Biochemist: The target is a bacterial DUF3175 domain-containing protein: MTDDRWSQDVTENSDSLDLEEGVFTKDDPREVALSLKRSADRSERRKGTPLRSAMSMLTFYINRAGDQLDADQRQVLEDAKDELRDLYGKD

The starting minibinder is: SELERAKAMFILVQAVIEYSVEFYGEEEAERIVDKYVERIRRHYSLSQISELIRRGKEALRKSTDPKVRKLYELFIKRLKELQ

Co-folded model of the target and the binder:
Amino acid sequence: MTDDRWSQDVTENSDSLDLEEGVFTKDDPREVALSLKRSADRSERRKGTPLRSAMSMLTFYINRAGDQLDADQRQVLEDAKDELRDLYGKD
Amino acid sequence: SELERAKAMFILVQAVIEYSVEFYGEEEAERIVDKYVERIRRHYSLSQISELIRRGKEALRKSTDPKVRKLYELFIKRLKELQ
């Protein structure tokens, strides 16, 4: 099996799912989206486009956190989806 | 507060564990967990680490997916080694 990862081991360990502390607890939808964008743009090993990767993680989190999110925080994260699309649409 | 920071970090770790099992595979997920444990070692107090362990045990108890459970167990084990 050919494994191109041998030359990138250290770099891969440093950039996979490198999310910023507090990303899902921020109270501003745009700050959530900017944080996810920074992480997705940094990742060389992300799945798909940066937008798809960031959106996948955000959607996954909302669905899994479920009722543990208070209503305000859930709304912030749902609004962050639109902010994320906007950030990548203007790029 | 000190406990709010620990809660926020656990929310992040929980999401990362569950996402990585589904989308990155077990071996990469373990490396990701180790990365987050190292960030916790560098930046968090022993009382915050105790809170993270408590939340990890609760998440482990609620989890039914063996791959996710294994990662919670790893997370808890590694944090206990810091104490």

Structural biologist: All structures and binding effects here are predictions, so experiments might show something different.

Biochemist: With binder replacements Glu18 to Gln, Tyr24 to Leu and Lys35 to Arg, how does binding compare with our reference, the starting design?

Structural biologist: It is predicted to be worse. The pose shifts, and Arg35 pairs with target Asp18 instead of contacting Ser14 and Ser16. Neutral Gln18 loses the salt bridge to target Arg64, and Leu24 leaves target Leu17. Together, these losses may outweigh the gain.

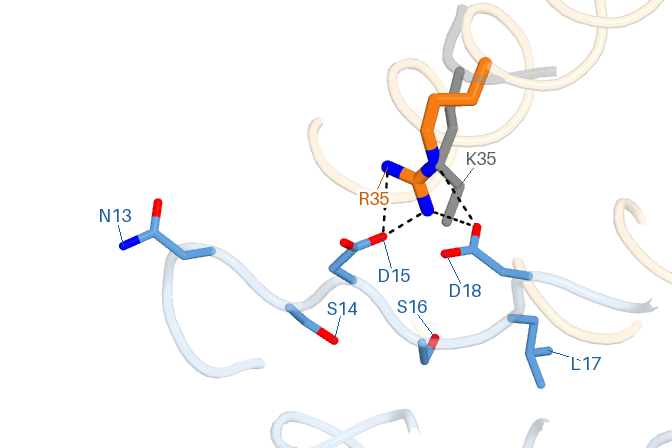
Lys35 to Arg near target Ser16 and Asp18, with the old side chain gray, the new orange and target residues blue. Throughout, dashed lines are the polar contacts of just the one model drawn; the text goes by what most predictions agree on, which may be fewer bonds.

Biochemist: Would a candidate with Leu3 to Glu, Glu4 to Ala and Gln14 to Ala be preferred?

Structural biologist: No, predicted binding is about equal. Binder positions 3 and 4 make no lasting contact either way. Ala14 gains packing against target Arg64, while two contacts with target Leu17 disappear elsewhere.

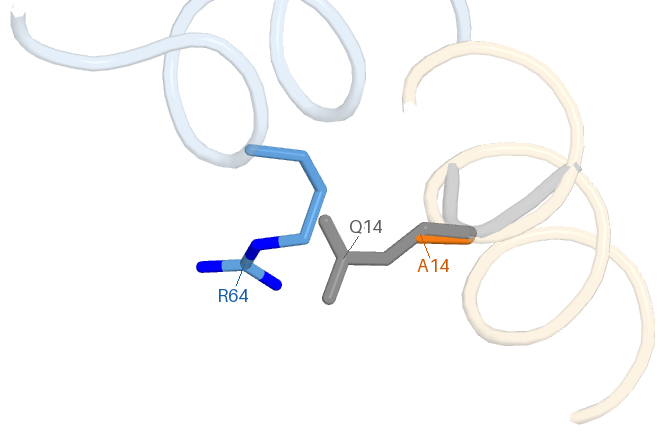
Gln14 to Ala, superimposed beside target Arg64.

Biochemist: Would Val16 to Ala, Phe23 to His and Arg31 to Gln give a firmer hold?

Structural biologist: No, a far looser one is predicted, with no reliable pose. The original residues only graze the target, so their contacts don't explain the drop.

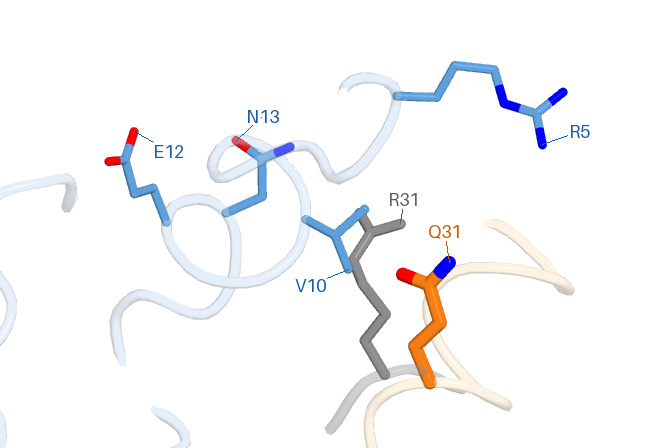
Arg31 to Gln with target Glu12 and Asn13.

Biochemist: Do Met9 to Asp, Lys35 to Val and Tyr36 to Leu weaken or strengthen association?

Structural biologist: They greatly weaken predicted association, leaving the binder's placement uncertain. Valine and leucine side chains cannot supply the hydrogen bonds that Lys35 and Tyr36 make to the target backbone at Ser16, Leu17 and Leu19, which plausibly contributes.

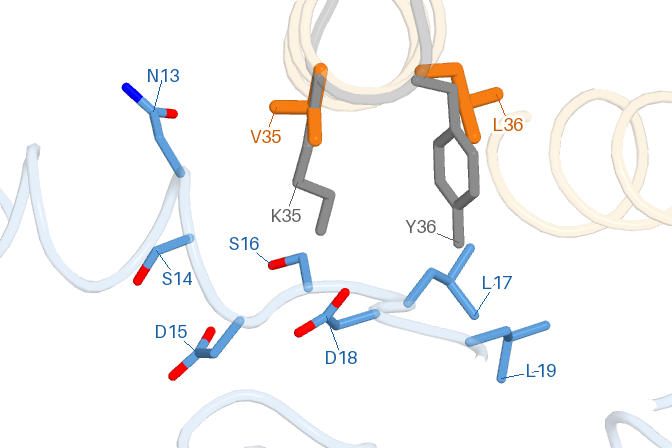
Lys35 to Val and Tyr36 to Leu, overlaid on the reference pose beside target Asn13 through Leu19.

Biochemist: How does the candidate with Glu22 to Asp, Glu28 to Asp and Arg31 to Trp compare?

Structural biologist: Its computed binding is far worse. Asp28 trades a hydrogen bond to target Ser16 for a salt bridge to target Arg45, which Trp31 also touches. Asp22 still grazes target Phe60, but binder Glu18 and Ile32 lose packing. These exchanges don't readily explain so large a decline.

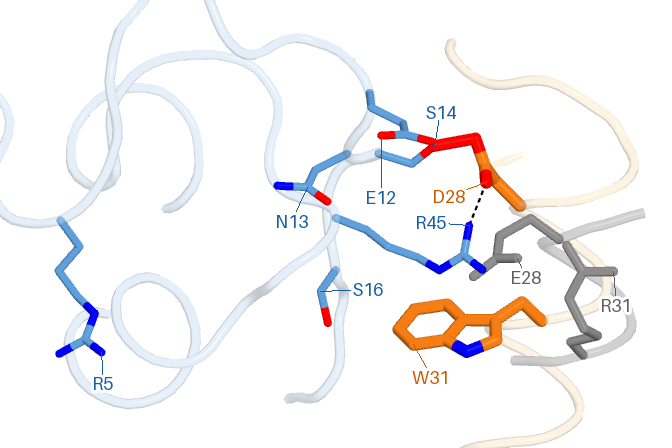
Arg31 to Trp and Glu28 to Asp with target Ser16 and Arg45.

Biochemist: Would Met9 to Lys, Phe23 to Trp and Ile32 to His be preferable?

Structural biologist: No, the reference is predicted to bind better. Trp23 gains packing around target Lys47 and Arg52, and position 9 stays out of contact. However, His32 loses target Leu17, and binder Arg5 loses its salt bridge to target Glu21. The added aromatic surface apparently cannot compensate.

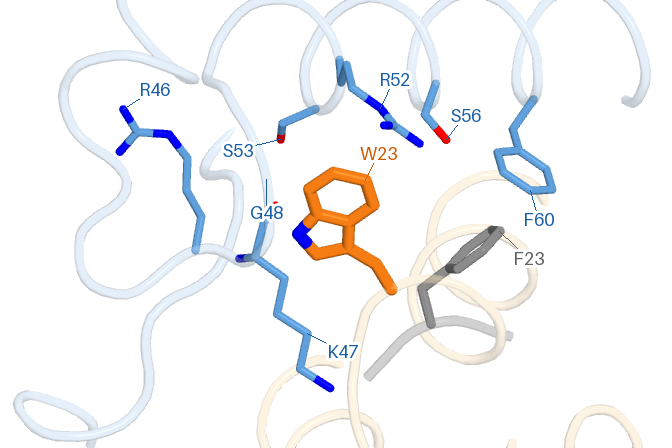
Phe23 to Trp with target Lys47, Gly48, Arg52 and Ser53.

Biochemist: Would the binder hold more firmly with Ala15 to Phe, Tyr19 to Met and Glu22 to Gln?

Structural biologist: No, less firmly, as modelled. Phe15 reaches a broad hydrophobic patch and Gln22 rests against target Phe60. But Met19 gives up tyrosine's hydrogen bond to target Ser56 and its packing against Met57, a possible cost.

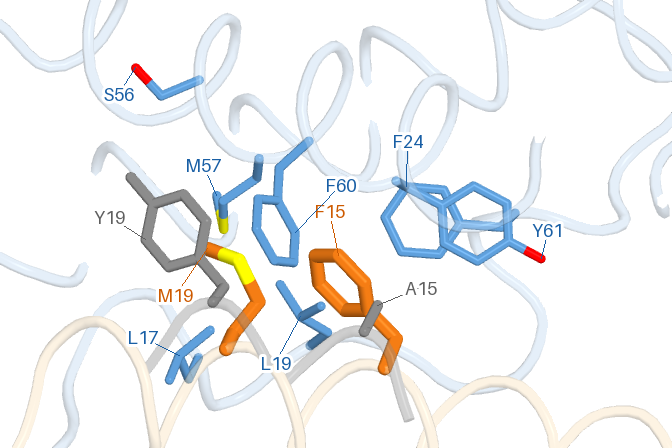
Tyr19 to Met and Ala15 to Phe with target Phe24, Ser56, Met57 and Phe60.

Biochemist: Do Phe23 to Trp, Glu28 to Lys and Tyr36 to Val strengthen or weaken binding?

Structural biologist: They are predicted to weaken it. In a shifted pose, Trp23 gains a hydrogen bond to target Ser56. Yet Val36 loses tyrosine's bonds to the target backbone, and Lys28 brings positive charge near target Arg45, probably causing repulsion.

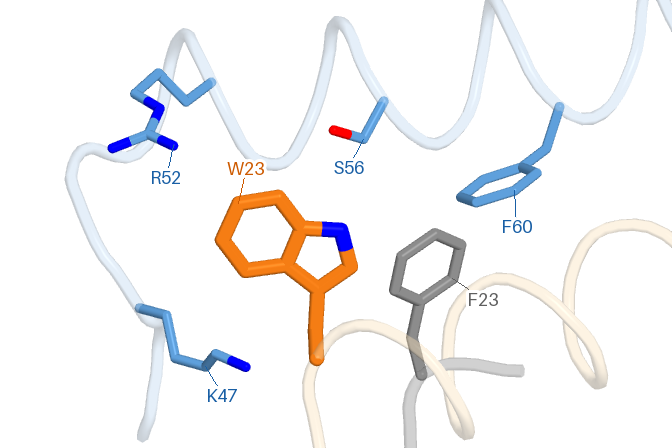
Phe23 to Trp with target Lys47, Arg52 and Ser56.

Biochemist: Following Met9 to Trp, Glu22 to Trp and Tyr24 to Ile, how does the binder fare?

Structural biologist: Far worse in the predictions, with no dependable pose. Of the original residues, only Tyr24 makes substantial contact, with target Leu17. Shortening it while adding two bulky rings might spoil the fit, but the cause is unresolved.

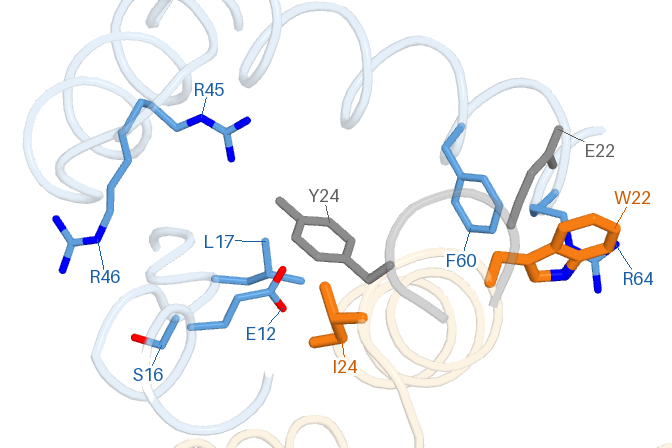
Tyr24 to Ile and Glu22 to Trp with target Leu17 and Phe60.

Biochemist: Is a candidate with Tyr19 to Trp, Ser20 to Asn and Arg31 to Ser preferred?

Structural biologist: No, modelled binding favors the reference. Asn20 settles against target Leu17, while Ser31 makes no lasting contact. Trp19 keeps some packing but loses target Phe60 and the Ser56 hydrogen bond, suggesting that an aromatic ring alone is insufficient.

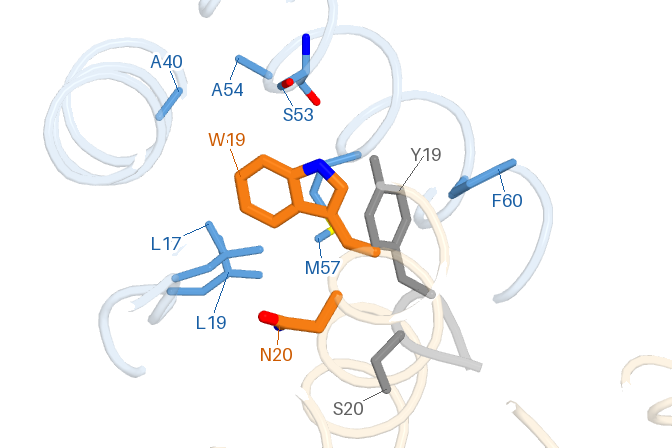
Tyr19 to Trp and Ser20 to Asn with target Leu17, Ser53 and Met57.

Biochemist: Would Ala8 to Gly, Ser20 to Val and Ile32 to Glu tighten the hold?

Structural biologist: No, they are expected to loosen it. Gly8 and Val20 don't engage the target. Glu32 loses isoleucine's packing against target Ser16 and Leu17, and binder Tyr36 loses its backbone bonds. A carboxylate probably suits that leucine poorly, and glycine may also destabilize the first helix.

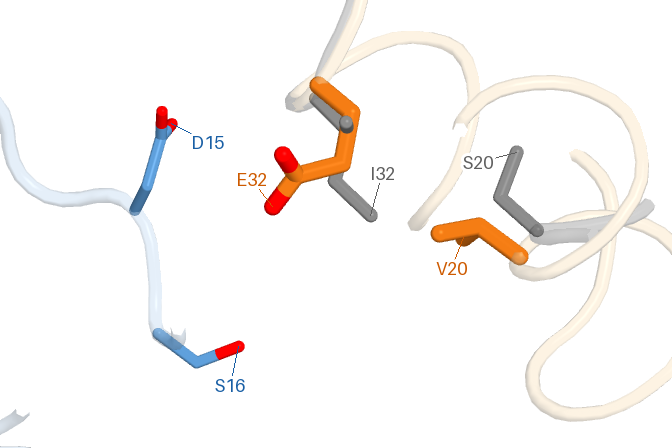
Ile32 to Glu and Ser20 to Val, superimposed near target Asp15 and Ser16.

Biochemist: Do Arg5 to Asn, Ile11 to Arg and Ser20 to Asn weaken or strengthen association?

Structural biologist: Neither, by prediction. The salt bridge to target Glu21 and position 11's packing against target Tyr61 disappear. New hydrogen bonds, from Arg11 to target Gln68 and Asn20 to target Ser16, may compensate.

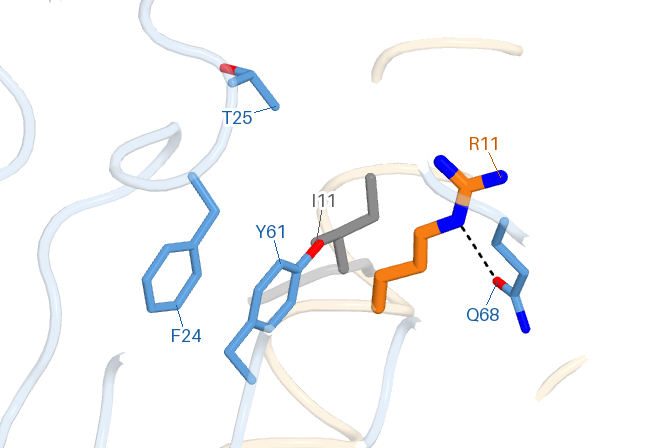
Ile11 to Arg with target Tyr61 and Gln68.

Biochemist: How does binding compare after Tyr19 to Gln, Arg31 to Thr and Lys62 to Arg?

Structural biologist: It is predicted to be comparable. Thr31 and Arg62 make no lasting contact. Gln19 loses target Leu17 but preserves the Ser56 hydrogen bond and packing against Met57 and Phe60, so its amide may substitute for tyrosine's hydroxyl.

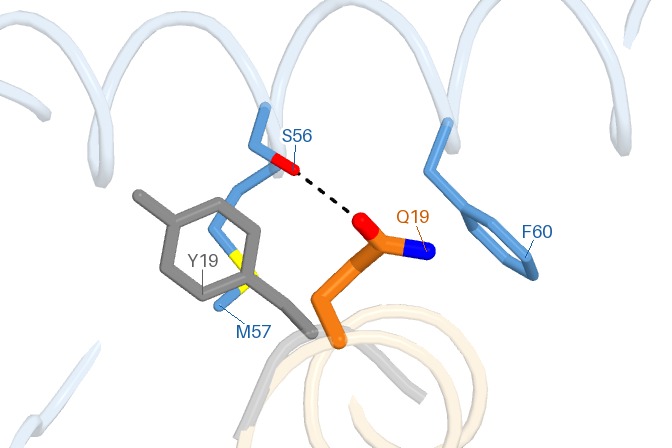
Tyr19 to Gln, superimposed beside target Ser56, Met57 and Phe60.

Biochemist: Would Gln14 to Ala, Phe23 to His and Tyr44 to Phe be preferred?

Structural biologist: Yes, this candidate is predicted to bind better and becomes the reference. The pose shifts, and Phe44, in a binder loop, lies against target Glu21 where tyrosine makes a hydrogen bond. Ala14 and His23 only brush target Arg64 and Ser56, respectively. These contacts don't explain the gain, and no single replacement can take credit.

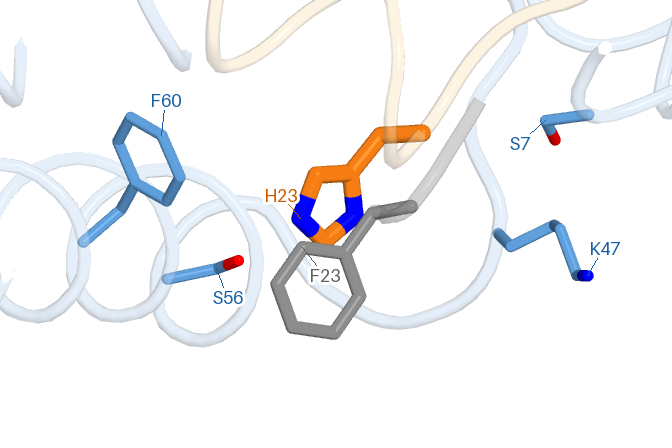
Phe23 to His with target Lys47, Ser56 and Phe60.

Biochemist: Would adding Tyr19 to Asp, Gly25 to Ser and Ala29 to Tyr give a firmer hold?

Structural biologist: No, the computed hold is far weaker. Ser25 and Tyr29 don't engage the target. In an altered pose, Asp19 bonds to target Ser53 instead of Ser56 and loses Leu17 and Phe60. A short, charged side chain probably suits this largely hydrophobic patch poorly.

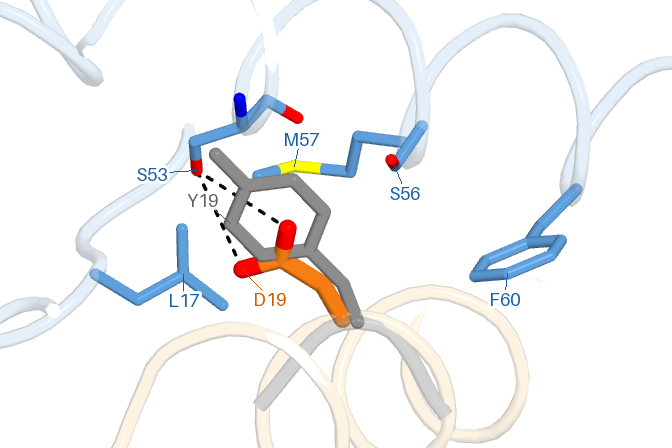
Tyr19 to Asp, superimposed among target Leu17, Ser53, Ser56, Met57 and Phe60.

Biochemist: Do Ile11 to Leu, Asp34 to Leu and Leu71 to Met weaken or strengthen association?

Structural biologist: They strengthen predicted association and are carried forward. Leu11 lies against target Tyr61 just as isoleucine does, and binder positions 34 and 71 remain out of contact. The contacts offer no explanation, though leucine's preference for helices might help.

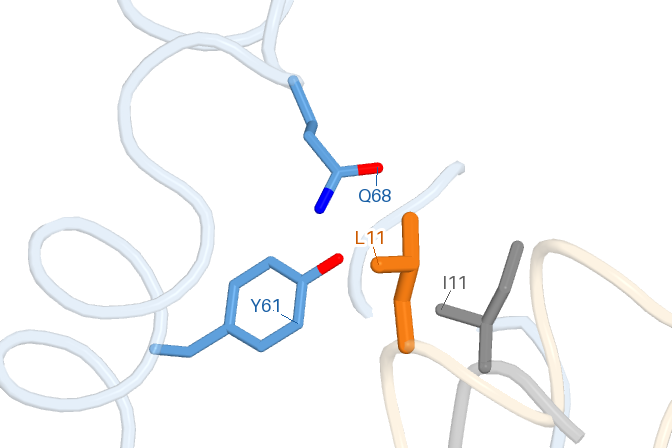
Ile11 to Leu with target Tyr61 and Gln68.

Biochemist: Which design is best overall?

Structural biologist: That candidate, with far better predicted binding than the start. It combines Ile11 to Leu, Gln14 to Ala, Phe23 to His, Asp34 to Leu, Tyr44 to Phe and Leu71 to Met: SELERAKAMFLLVAAVIEYSVEHYGEEEAERIVLKYVERIRRHFSLSQISELIRRGKEALRKSTDPKVRKMYELFIKRLKELQ

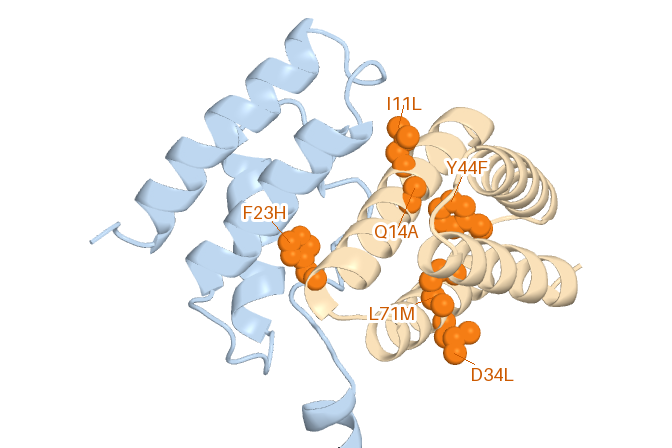
The final complex, with the target pale blue, the binder pale orange and side chains that differ from the start as orange spheres.

Biochemist: What does this target want from a binder?

Structural biologist: The replacements come in groups, so individual preferences are inferences. On the binder's first helix, the predictions favor nonpolar Leu11, Leu12, Ala15 and Val16 against target Leu19, Phe24 and Tyr61. They also favor acidic Glu18 opposite target Arg64. Binder position 19 seems to need both packing and a hydrogen bond to target Ser56, which tyrosine or glutamine supplies.

On the second helix, they favor hydrophobic Ile32 against target Leu17, with binder Tyr36 and Arg39 bonding to the target loop's backbone. Binder Lys35 and Arg39 offer positive charge to target Asp18, while binder Glu28 pairs with target Arg45. Binder Arg5 and Phe44 meet target Glu21, though that salt bridge appears replaceable.

The predictions argue against methionine, tryptophan or aspartate at binder position 19, aliphatic residues at 24 or 36, polar residues at 32 and positive charge at 28. Above all, they favor preserving the hydrogen bonds to target Ser56 and the Leu19 backbone over adding bulk for extra contact.